The target was the ribosome-associated translation inhibitor RaiA from a Bacteroidota bacterium.

Target sequence: MKIIIETPGFKASPSMRSFTTEKVTTLSQINDKLLKAQVILKHESTVRTEKIHCEIHVYDSGKNLFAKSSSHIFEDAILKTVSILKRKLRKNKTRKSITRKKAKQTRRKI

Starting minibinder sequence: SEEEEREEVQAAVRKVSARVRRLVAELADDPGSRPLVERADRLLRRIAAARGNFRLMYRLINQTYMVVYELEDRAKALQ

This is the structural model for those sequences.
Amino acid sequence: MKIIIETPGFKASPSMRSFTTEKVTTLSQINDKLLKAQVILKHESTVRTEKIHCEIHVYDSGKNLFAKSSSHIFEDAILKTVSILKRKLRKNKTRKSITRKKAKQTRRKI
Amino acid sequence: SEEEEREEVQAAVRKVSARVRRLVAELADDPGSRPLVERADRLLRRIAAARGNFRLMYRLINQTYMVVYELEDRAKALQ
Repeated sequence: MKIIIETPGFKASPSMRSFTTEKVTTLSQINDKLLKAQVILKHESTVRTEKIHCEIHVYDSGKNLFAKSSSHIFEDAILKTVSILKRKLRKNKTRKSITRKKAKQTRRKI
Repeated sequence: SEEEEREEVQAAVRKVSARVRRLVAELADDPGSRPLVERADRLLRRIAAARGNFRLMYRLINQTYMVVYELEDRAKALQ
């Protein structure tokens, strides 16, 4: 899976990029047909706010999934967003299995 | 609530502190990591001094993680 990491407005360290790549790569354990992931990290640091926003788009042939979250900590924002995507990928996997069973049942009845 | 926010930031402090302690122990026999260890220790002291300023505490925690990542890279390089 090809992973693109964008950090508009700041420069991610090599180790931060490696952490992100490692965690996003775990999505392939659920769906080994993922082709690409695009990660966008935004650091909101003002006098009143310290917040990291993480958005991840994942693509297989013909589909994409998206998740976003925020946290005060870089690692937590990435982990939360990956966790959301893992749930979505598991839900899609279950839904595809049910659809195939229904399709087989319909053909047998006809 | 402020109490929930304080508990959340304190949990984050414990998490990064524990990670620093593990790396310090792993790198105890490596004099080349001492400047990074000292930098992490200074950041942890600044976090303690910033109590009640959750925004500053989170900023310092994130800076501490940048040092943690450098320590982890050092540890991998010594293997």

All structures here were modeled, and every effect on binding is a prediction rather than a measurement.

Step 1 applied p.Arg55Tyr, p.Tyr58Lys and p.Met66Arg to the starting binder and came out far behind in the prediction. On binder helix 3, Arg55 had rested against target Val47, Arg48 and Thr49, Tyr58 against target Glu50, His72 and Ile73, and Met66 against target Met16 and Phe74. The variant could not be placed reliably. Putting charges beside hydrophobic target side chains was a plausible cause, though no edit was tested alone. The starting design remained the running best.

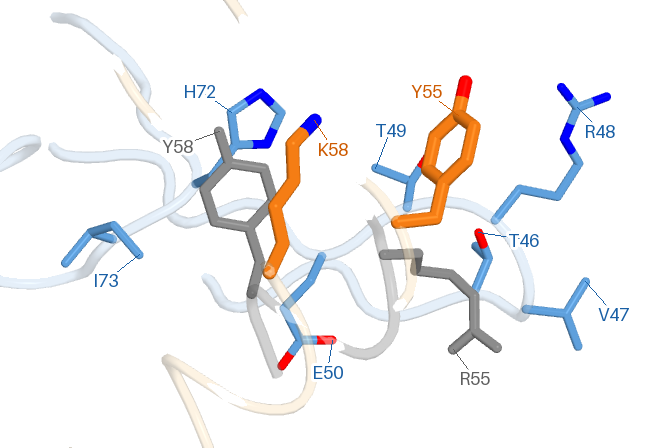
Binder edits p.Arg55Tyr and p.Tyr58Lys, with old side chains in gray, new ones in orange, and target residues including Arg48, Glu50 and Ile73 in blue. Only one of the repeated predictions is pictured each time, with dashes for its possible hydrogen bonds; the text goes by what most predictions agree on, which may be fewer bonds.

In step 2, p.Val13Ile, p.Tyr69Phe and p.Leu78Ala left the design behind the running best in the prediction. Binder positions 13 and 78 made no lasting contact before or after. Phe69 preserved the tyrosine's packing with target Ser15, Met16 and Glu75 and its backbone hydrogen bond to Ser15. Lacking a hydroxyl, however, it lost the hydrogen bond to Glu75, which probably contributed to the setback.

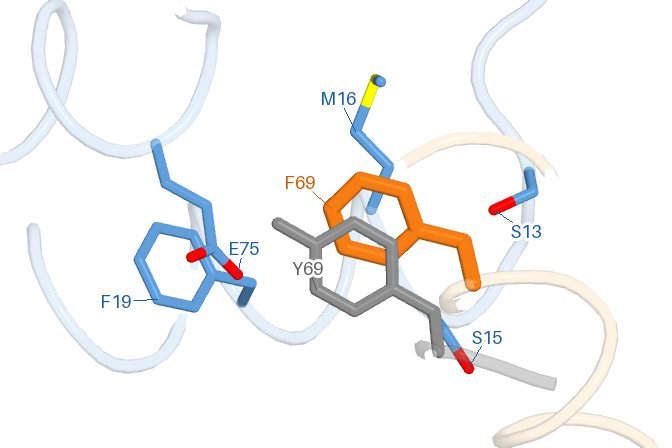
Binder edit p.Tyr69Phe beside target Ser15, Met16, Phe19 and Glu75.

Step 3 paired p.Asp41Asn with p.Arg55Pro and came out far ahead in the prediction. Binder position 41, on helix 2, stayed clear of the target. Pro55 lay against target Val47, Arg48 and Thr49, as the arginine had. Elsewhere, binder Arg59 gained a hydrogen bond to the backbone of target Thr46, and binder Tyr69 reached target Phe19. Proline may have stiffened the beginning of helix 3, and it removed a positive charge near target Arg48, but its share of the gain was not isolated. Both edits entered the running best.

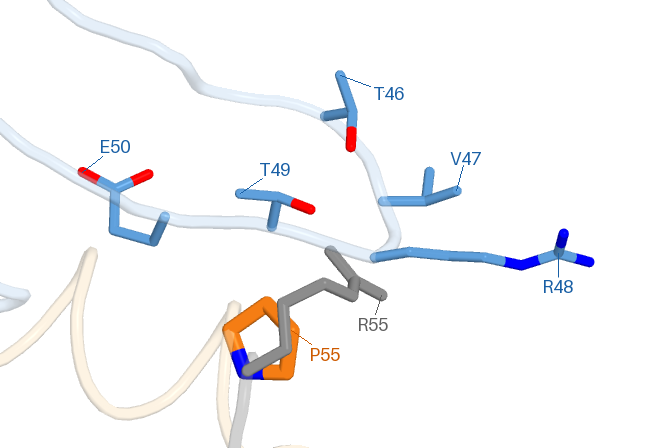
Binder edit p.Arg55Pro with the target stretch from Thr46 to Glu50.

With p.Ala12Arg, p.Ile61Val, p.Tyr69Asp and p.Glu70Thr, step 4 fell far behind in the prediction. Binder Ala12 and Glu70 had only grazed the target, whereas Ile61 had packed against target Ile73, and Tyr69 had met target Ser15 and Phe19 while hydrogen-bonding to Glu75. No dependable model of the complex emerged. An aspartate at 69 would lack the ring and could repel target Glu75, while the shorter valine might cover Ile73 less well.

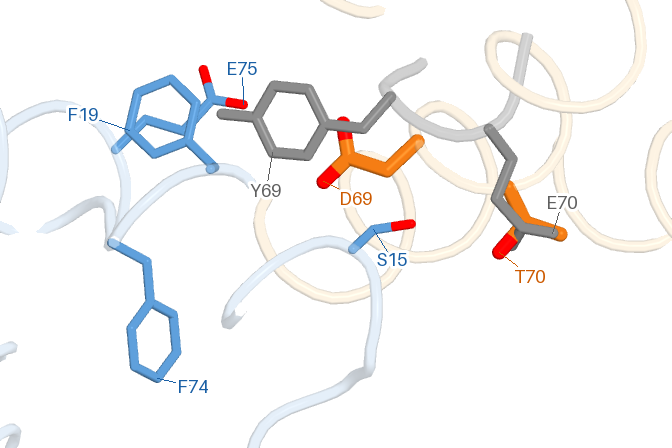
Binder edits p.Tyr69Asp and p.Glu70Thr with target Ser15, Phe19, Phe74 and Glu75.

Step 5 introduced p.Tyr58Gln and p.Asn62Leu, and the prediction put it far behind the running best. Binder Asn62 had hydrogen-bonded to the backbone of target His72 and Phe74, next to the patch covered by binder Tyr58. Leucine is close to asparagine in size, but its side chain cannot form those bonds, and glutamine lacks tyrosine's broad face. Either loss could explain why the variant found no convincing position on the target.

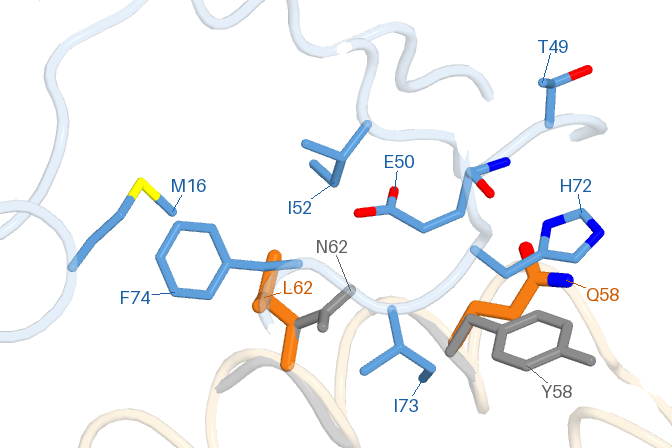
Binder edits p.Asn62Leu and p.Tyr58Gln, overlaid on the earlier design's pose, with target Glu50, His72, Ile73 and Phe74.

The edits of step 6, p.Glu8Asp, p.Tyr58Arg, p.Arg59Glu and p.Tyr65Ser, together came out far behind in the prediction. Binder Arg59 had formed a salt bridge with target Glu50 and hydrogen bonds to target Ser45 and the Thr46 backbone. Both binder tyrosines had leaned on target Ile73, while binder Glu8 had only brushed target His72. The new pose was uncertain, but reversing the charge facing Glu50 and stripping aromatic cover from Ile73 were likely liabilities.

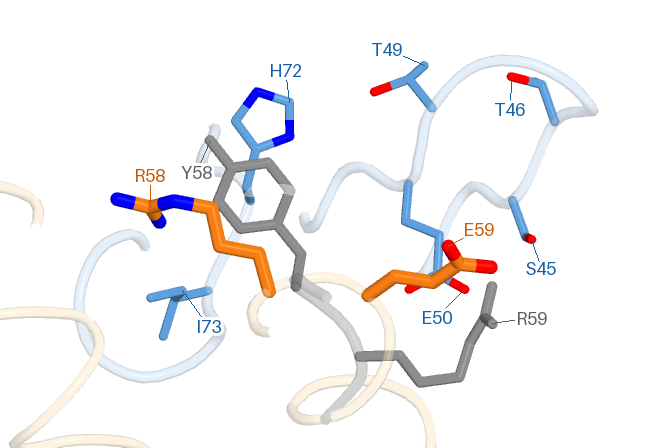
Binder edits p.Tyr58Arg and p.Arg59Glu with target Ser45, Thr46, Glu50, His72 and Ile73.

Step 7 combined p.Arg19Lys, p.Asn53Leu, p.Met66Lys and p.Tyr69Val, finishing far behind in the prediction. Binder Arg19, on helix 1, had made a salt bridge with target Glu75, while the binder's loop residue Asn53 had no regular partner. The variant had no trustworthy pose. Lysine kept the charge at 19 but brought a new one to 66, where methionine had met target Ser15, Met16 and Phe74. Valine at 69 could not replace the tyrosine's hydrogen bond to Glu75, so both packing and polar pairing may have suffered.

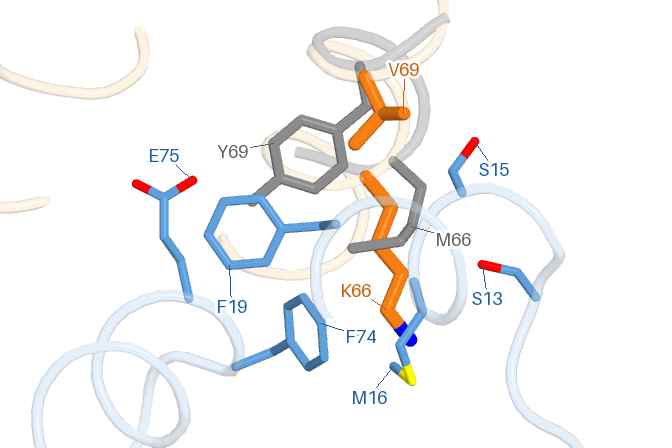
Binder edits p.Tyr69Val and p.Met66Lys, overlaid on the earlier design's pose, with target Met16, Phe19, Phe74 and Glu75.

For step 8, the edits were p.Arg19Asn, p.Pro55Ala, p.Arg59His and p.Tyr69Glu, and the design came out far behind in the prediction. They removed the binder arginines paired with target Glu75 and Glu50, replaced the proline beside target Val47 to Thr49, and put an acid where Tyr69 had bonded to Glu75. No reliable placement resulted, plausibly because the binder no longer complemented those target glutamates.

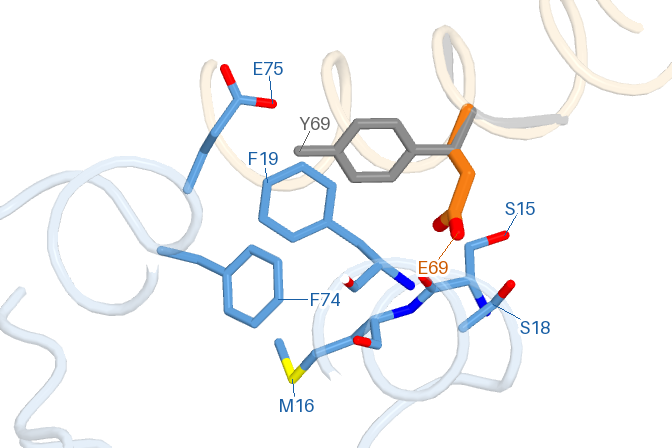
Binder edit p.Tyr69Glu, overlaid on the earlier design's pose, with target Ser15, Met16, Phe19 and Glu75.

Step 9 tested p.Pro55Arg with p.Tyr69Phe and landed far behind in the prediction. Binder Arg55 hydrogen-bonded to the backbone of target Thr46 and Val47 and touched Val47 and Arg48, but lost the proline's contact with Thr49. Binder Phe69 sat against target Ser15, Met16 and Phe19 without bonding to Glu75. Arginine's added hydrogen bonds did not rescue the design. Together with steps 2 and 3, this suggested a preference for proline at 55 and tyrosine at 69, without separating their effects.

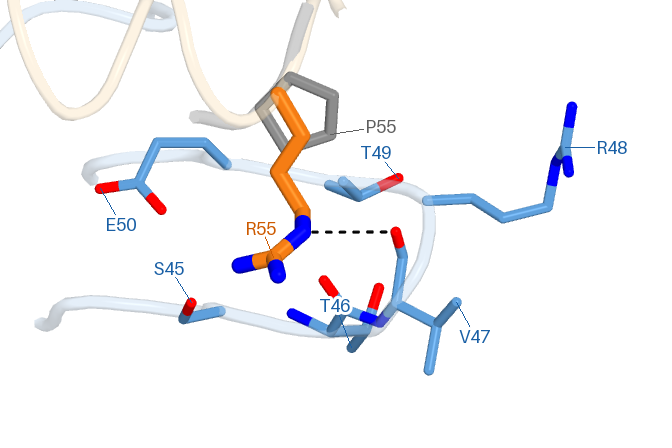
Binder edit p.Pro55Arg with the target stretch from Ser45 to Glu50.

In step 10, p.Arg19Gln, p.Pro55Glu, p.Tyr58Glu and p.Asn62His put the design far behind in the prediction. The binder gave up the arginine paired with target Glu75, the proline against target Val47 to Thr49, and the asparagine bonded to the backbone of target His72 and Phe74. A glutamate also replaced the ring beside target Glu50. The complex could not be modeled with confidence, so charge repulsion and a poor fit of the bulkier histidine remained only possible explanations.

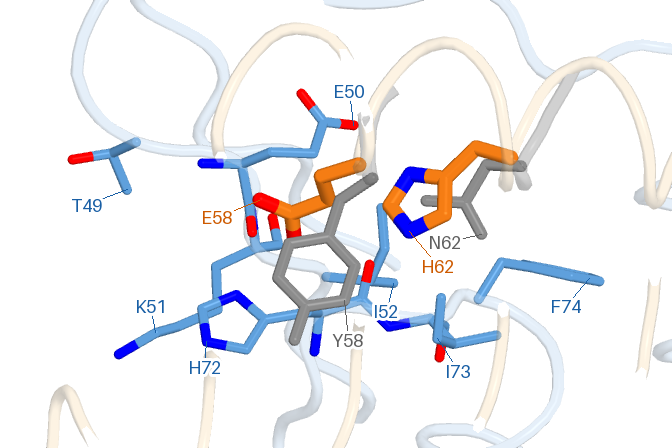
Binder edits p.Asn62His and p.Tyr58Glu, overlaid on the earlier design's pose, with target Glu50, His72, Ile73 and Phe74.

Step 11 brought in p.Glu7Ala, p.Ala28Pro, p.Val68Ala and p.Glu72Gln, which came out ahead in the prediction. None of these binder positions had held a steady contact, and only Gln72 acquired one, with target Ser15. Binder Asn62 gained a hydrogen bond to target Glu50, and binder Asp73 gained packing with target Pro14 and a bond to the Ser15 backbone. Meanwhile, binder Pro55 lost touch with target Val47, and binder Tyr69 with target Phe19. A neutral residue at 72 and a smaller one at 68 may have let helix 3 settle differently. All four edits were carried into the running best.

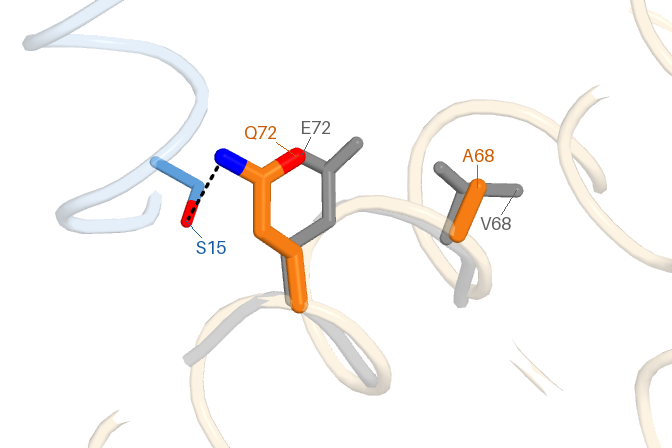
Binder edits p.Glu72Gln and p.Val68Ala with target Ser15, the old binder overlaid on the new pose.

Carrying p.Tyr58His and p.Arg59Glu, step 12 came out far behind the new running best in the prediction. Binder Tyr58 had covered target Glu50, His72 and Ile73, and binder Arg59 had lain along Glu50 while bonding to the backbone of target Thr46. The variant's placement was unresolved. As in step 6, an acid facing Glu50 probably hurt, but both steps also replaced Tyr58, so the charge reversal could not take sole blame.

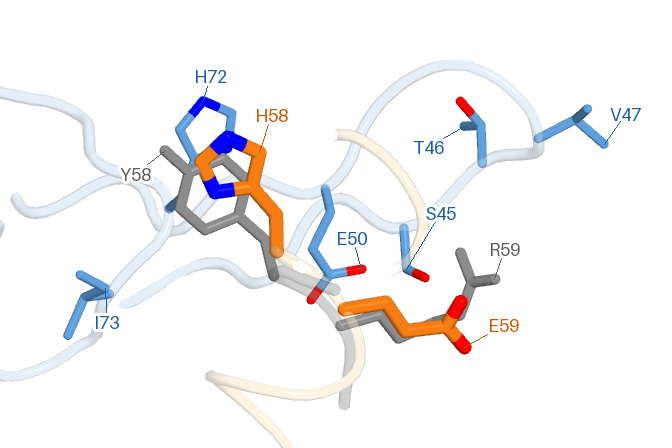
Binder edits p.Arg59Glu and p.Tyr58His with target Thr46, Glu50, His72 and Ile73.

Step 13 consisted of p.Glu5Gln, p.Tyr58Trp, p.Met66Gln and p.Lys76Ser, and the prediction placed it behind. Binder Trp58 retained the tyrosine's partners, but Gln66 only skimmed target Ser13, Met16 and Phe74, where methionine had packed against the latter two. Binder positions 5 and 76 lost their faint contacts. Binder Asn62 also lost its bond to the backbone of target Phe74, and binder Tyr65 its packing with target Glu75. Keeping a large ring at 58 may have limited the damage, while polar glutamine seemed a poor match for the hydrophobic patch.

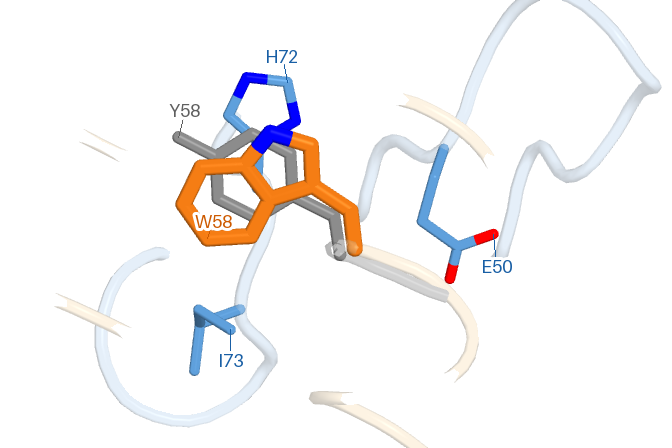
Binder edit p.Tyr58Trp beside target Glu50, His72 and Ile73.

With p.Glu5Arg, p.Gln72Leu and p.Asp73Pro, step 14 came out far behind in the prediction. Binder Gln72 had touched target Ser15, and binder Asp73 had packed against target Pro14 and Ser15 while hydrogen-bonding to the serine's side chain and backbone. None of the new residues held a contact, although binder Tyr69 regained target Phe19. Losing the polar grip on Ser15 was a likely cause, and a proline this far into helix 3 may also have distorted it.

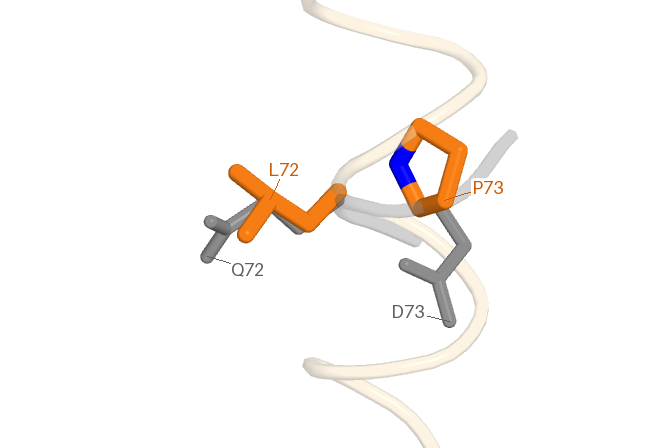
Binder edits p.Asp73Pro and p.Gln72Leu, the old binder overlaid on the new pose, with no target residue near enough to draw.

In step 15, p.Glu8Ala, p.Arg39Lys and p.Glu70Asp moved the design ahead in the prediction. Binder positions 8 and 39 had no persistent contact before or after. Asp70 kept the glutamate's charge on a shorter side chain and just brushed target Ser13. These contacts did not explain the gain. All three edits joined the running best.

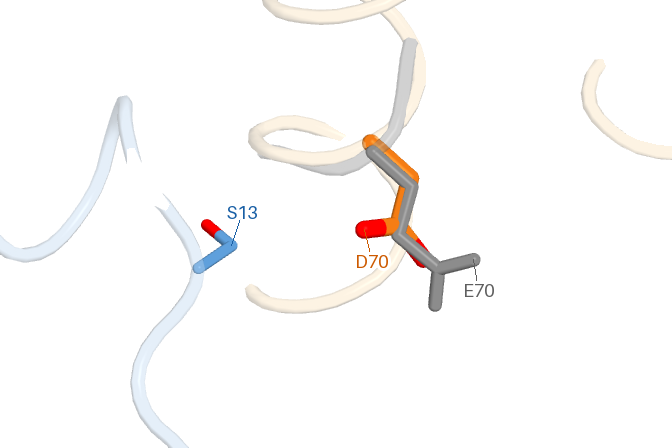
Binder edit p.Glu70Asp beside target Ser13.

Step 16 applied p.Gln10Leu, p.Pro55Arg, p.Tyr69Phe and p.Gln72Glu, coming out far behind in the prediction. Binder Leu10 stayed off the interface, and Glu72 still touched target Ser15. Binder Arg55 traded packing with target Arg48 and Thr49 for contact with Val47 and a hydrogen bond to the Thr46 backbone, which binder Arg59 no longer bonded to. Binder Phe69 met target Phe19 but lost Glu75, and binder Asp73 stopped packing against Ser15. The resemblance to step 9 pointed to the shared edits at 55 and 69.

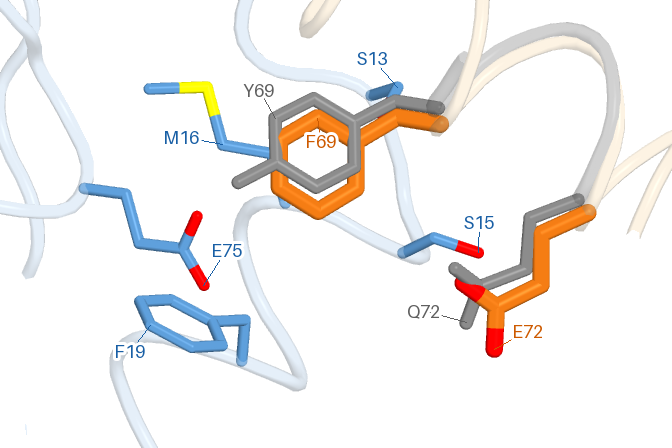
Binder edits p.Tyr69Phe and p.Gln72Glu with target Ser15, Met16, Phe19 and Glu75.

The best design overall came from step 15 and was far ahead of the start in the prediction, with a confidently modeled interface. It carried p.Glu7Ala, p.Glu8Ala, p.Ala28Pro, p.Arg39Lys, p.Asp41Asn, p.Arg55Pro, p.Val68Ala, p.Glu70Asp and p.Glu72Gln.

Final binder sequence: SEEEERAAVQAAVRKVSARVRRLVAELPDDPGSRPLVEKANRLLRRIAAARGNFPLMYRLINQTYMVAYDLQDRAKALQ

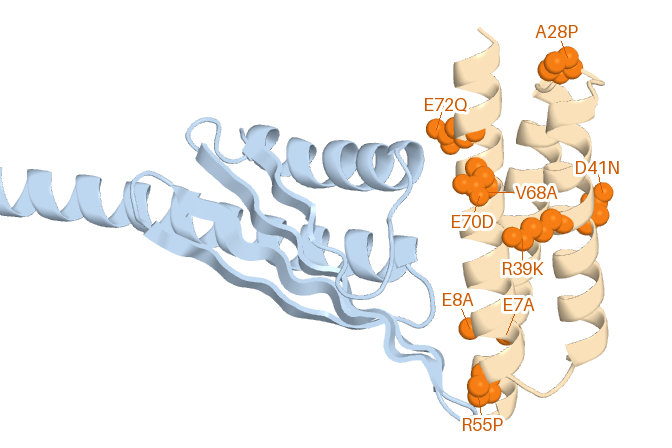
The whole final complex, with the target in pale blue, the binder in pale orange and side chains that differ from the start as orange spheres.

Against RaiA, the predictions favored an interface carried by binder helix 3, supported by a salt bridge from binder Arg19 to target Glu75. Because edits always came in groups, the preference at each position was an inference. For packing, the favored binder had proline at 55 against target Arg48 and Thr49, Tyr58, Ile61 and Tyr65 around target Ile73, and a nonpolar methionine at 66 against target Met16 and Phe74. For polar pairing, it had arginine at 59 near target Thr46 and Glu50, asparagine at 62 for the backbone of target His72 and Phe74, and tyrosine at 69 offering both a ring and a hydroxyl to target Glu75. Binder Gln72 and Asp73 completed the contact around target Ser15.

The predictions disfavored designs with acids at binder positions 58, 59 or 69, charged or polar residues at 66, no large ring at 58, or no hydroxyl at 69. Designs that replaced Asn62, restored arginine at 55 or put proline at 73 also came out far behind.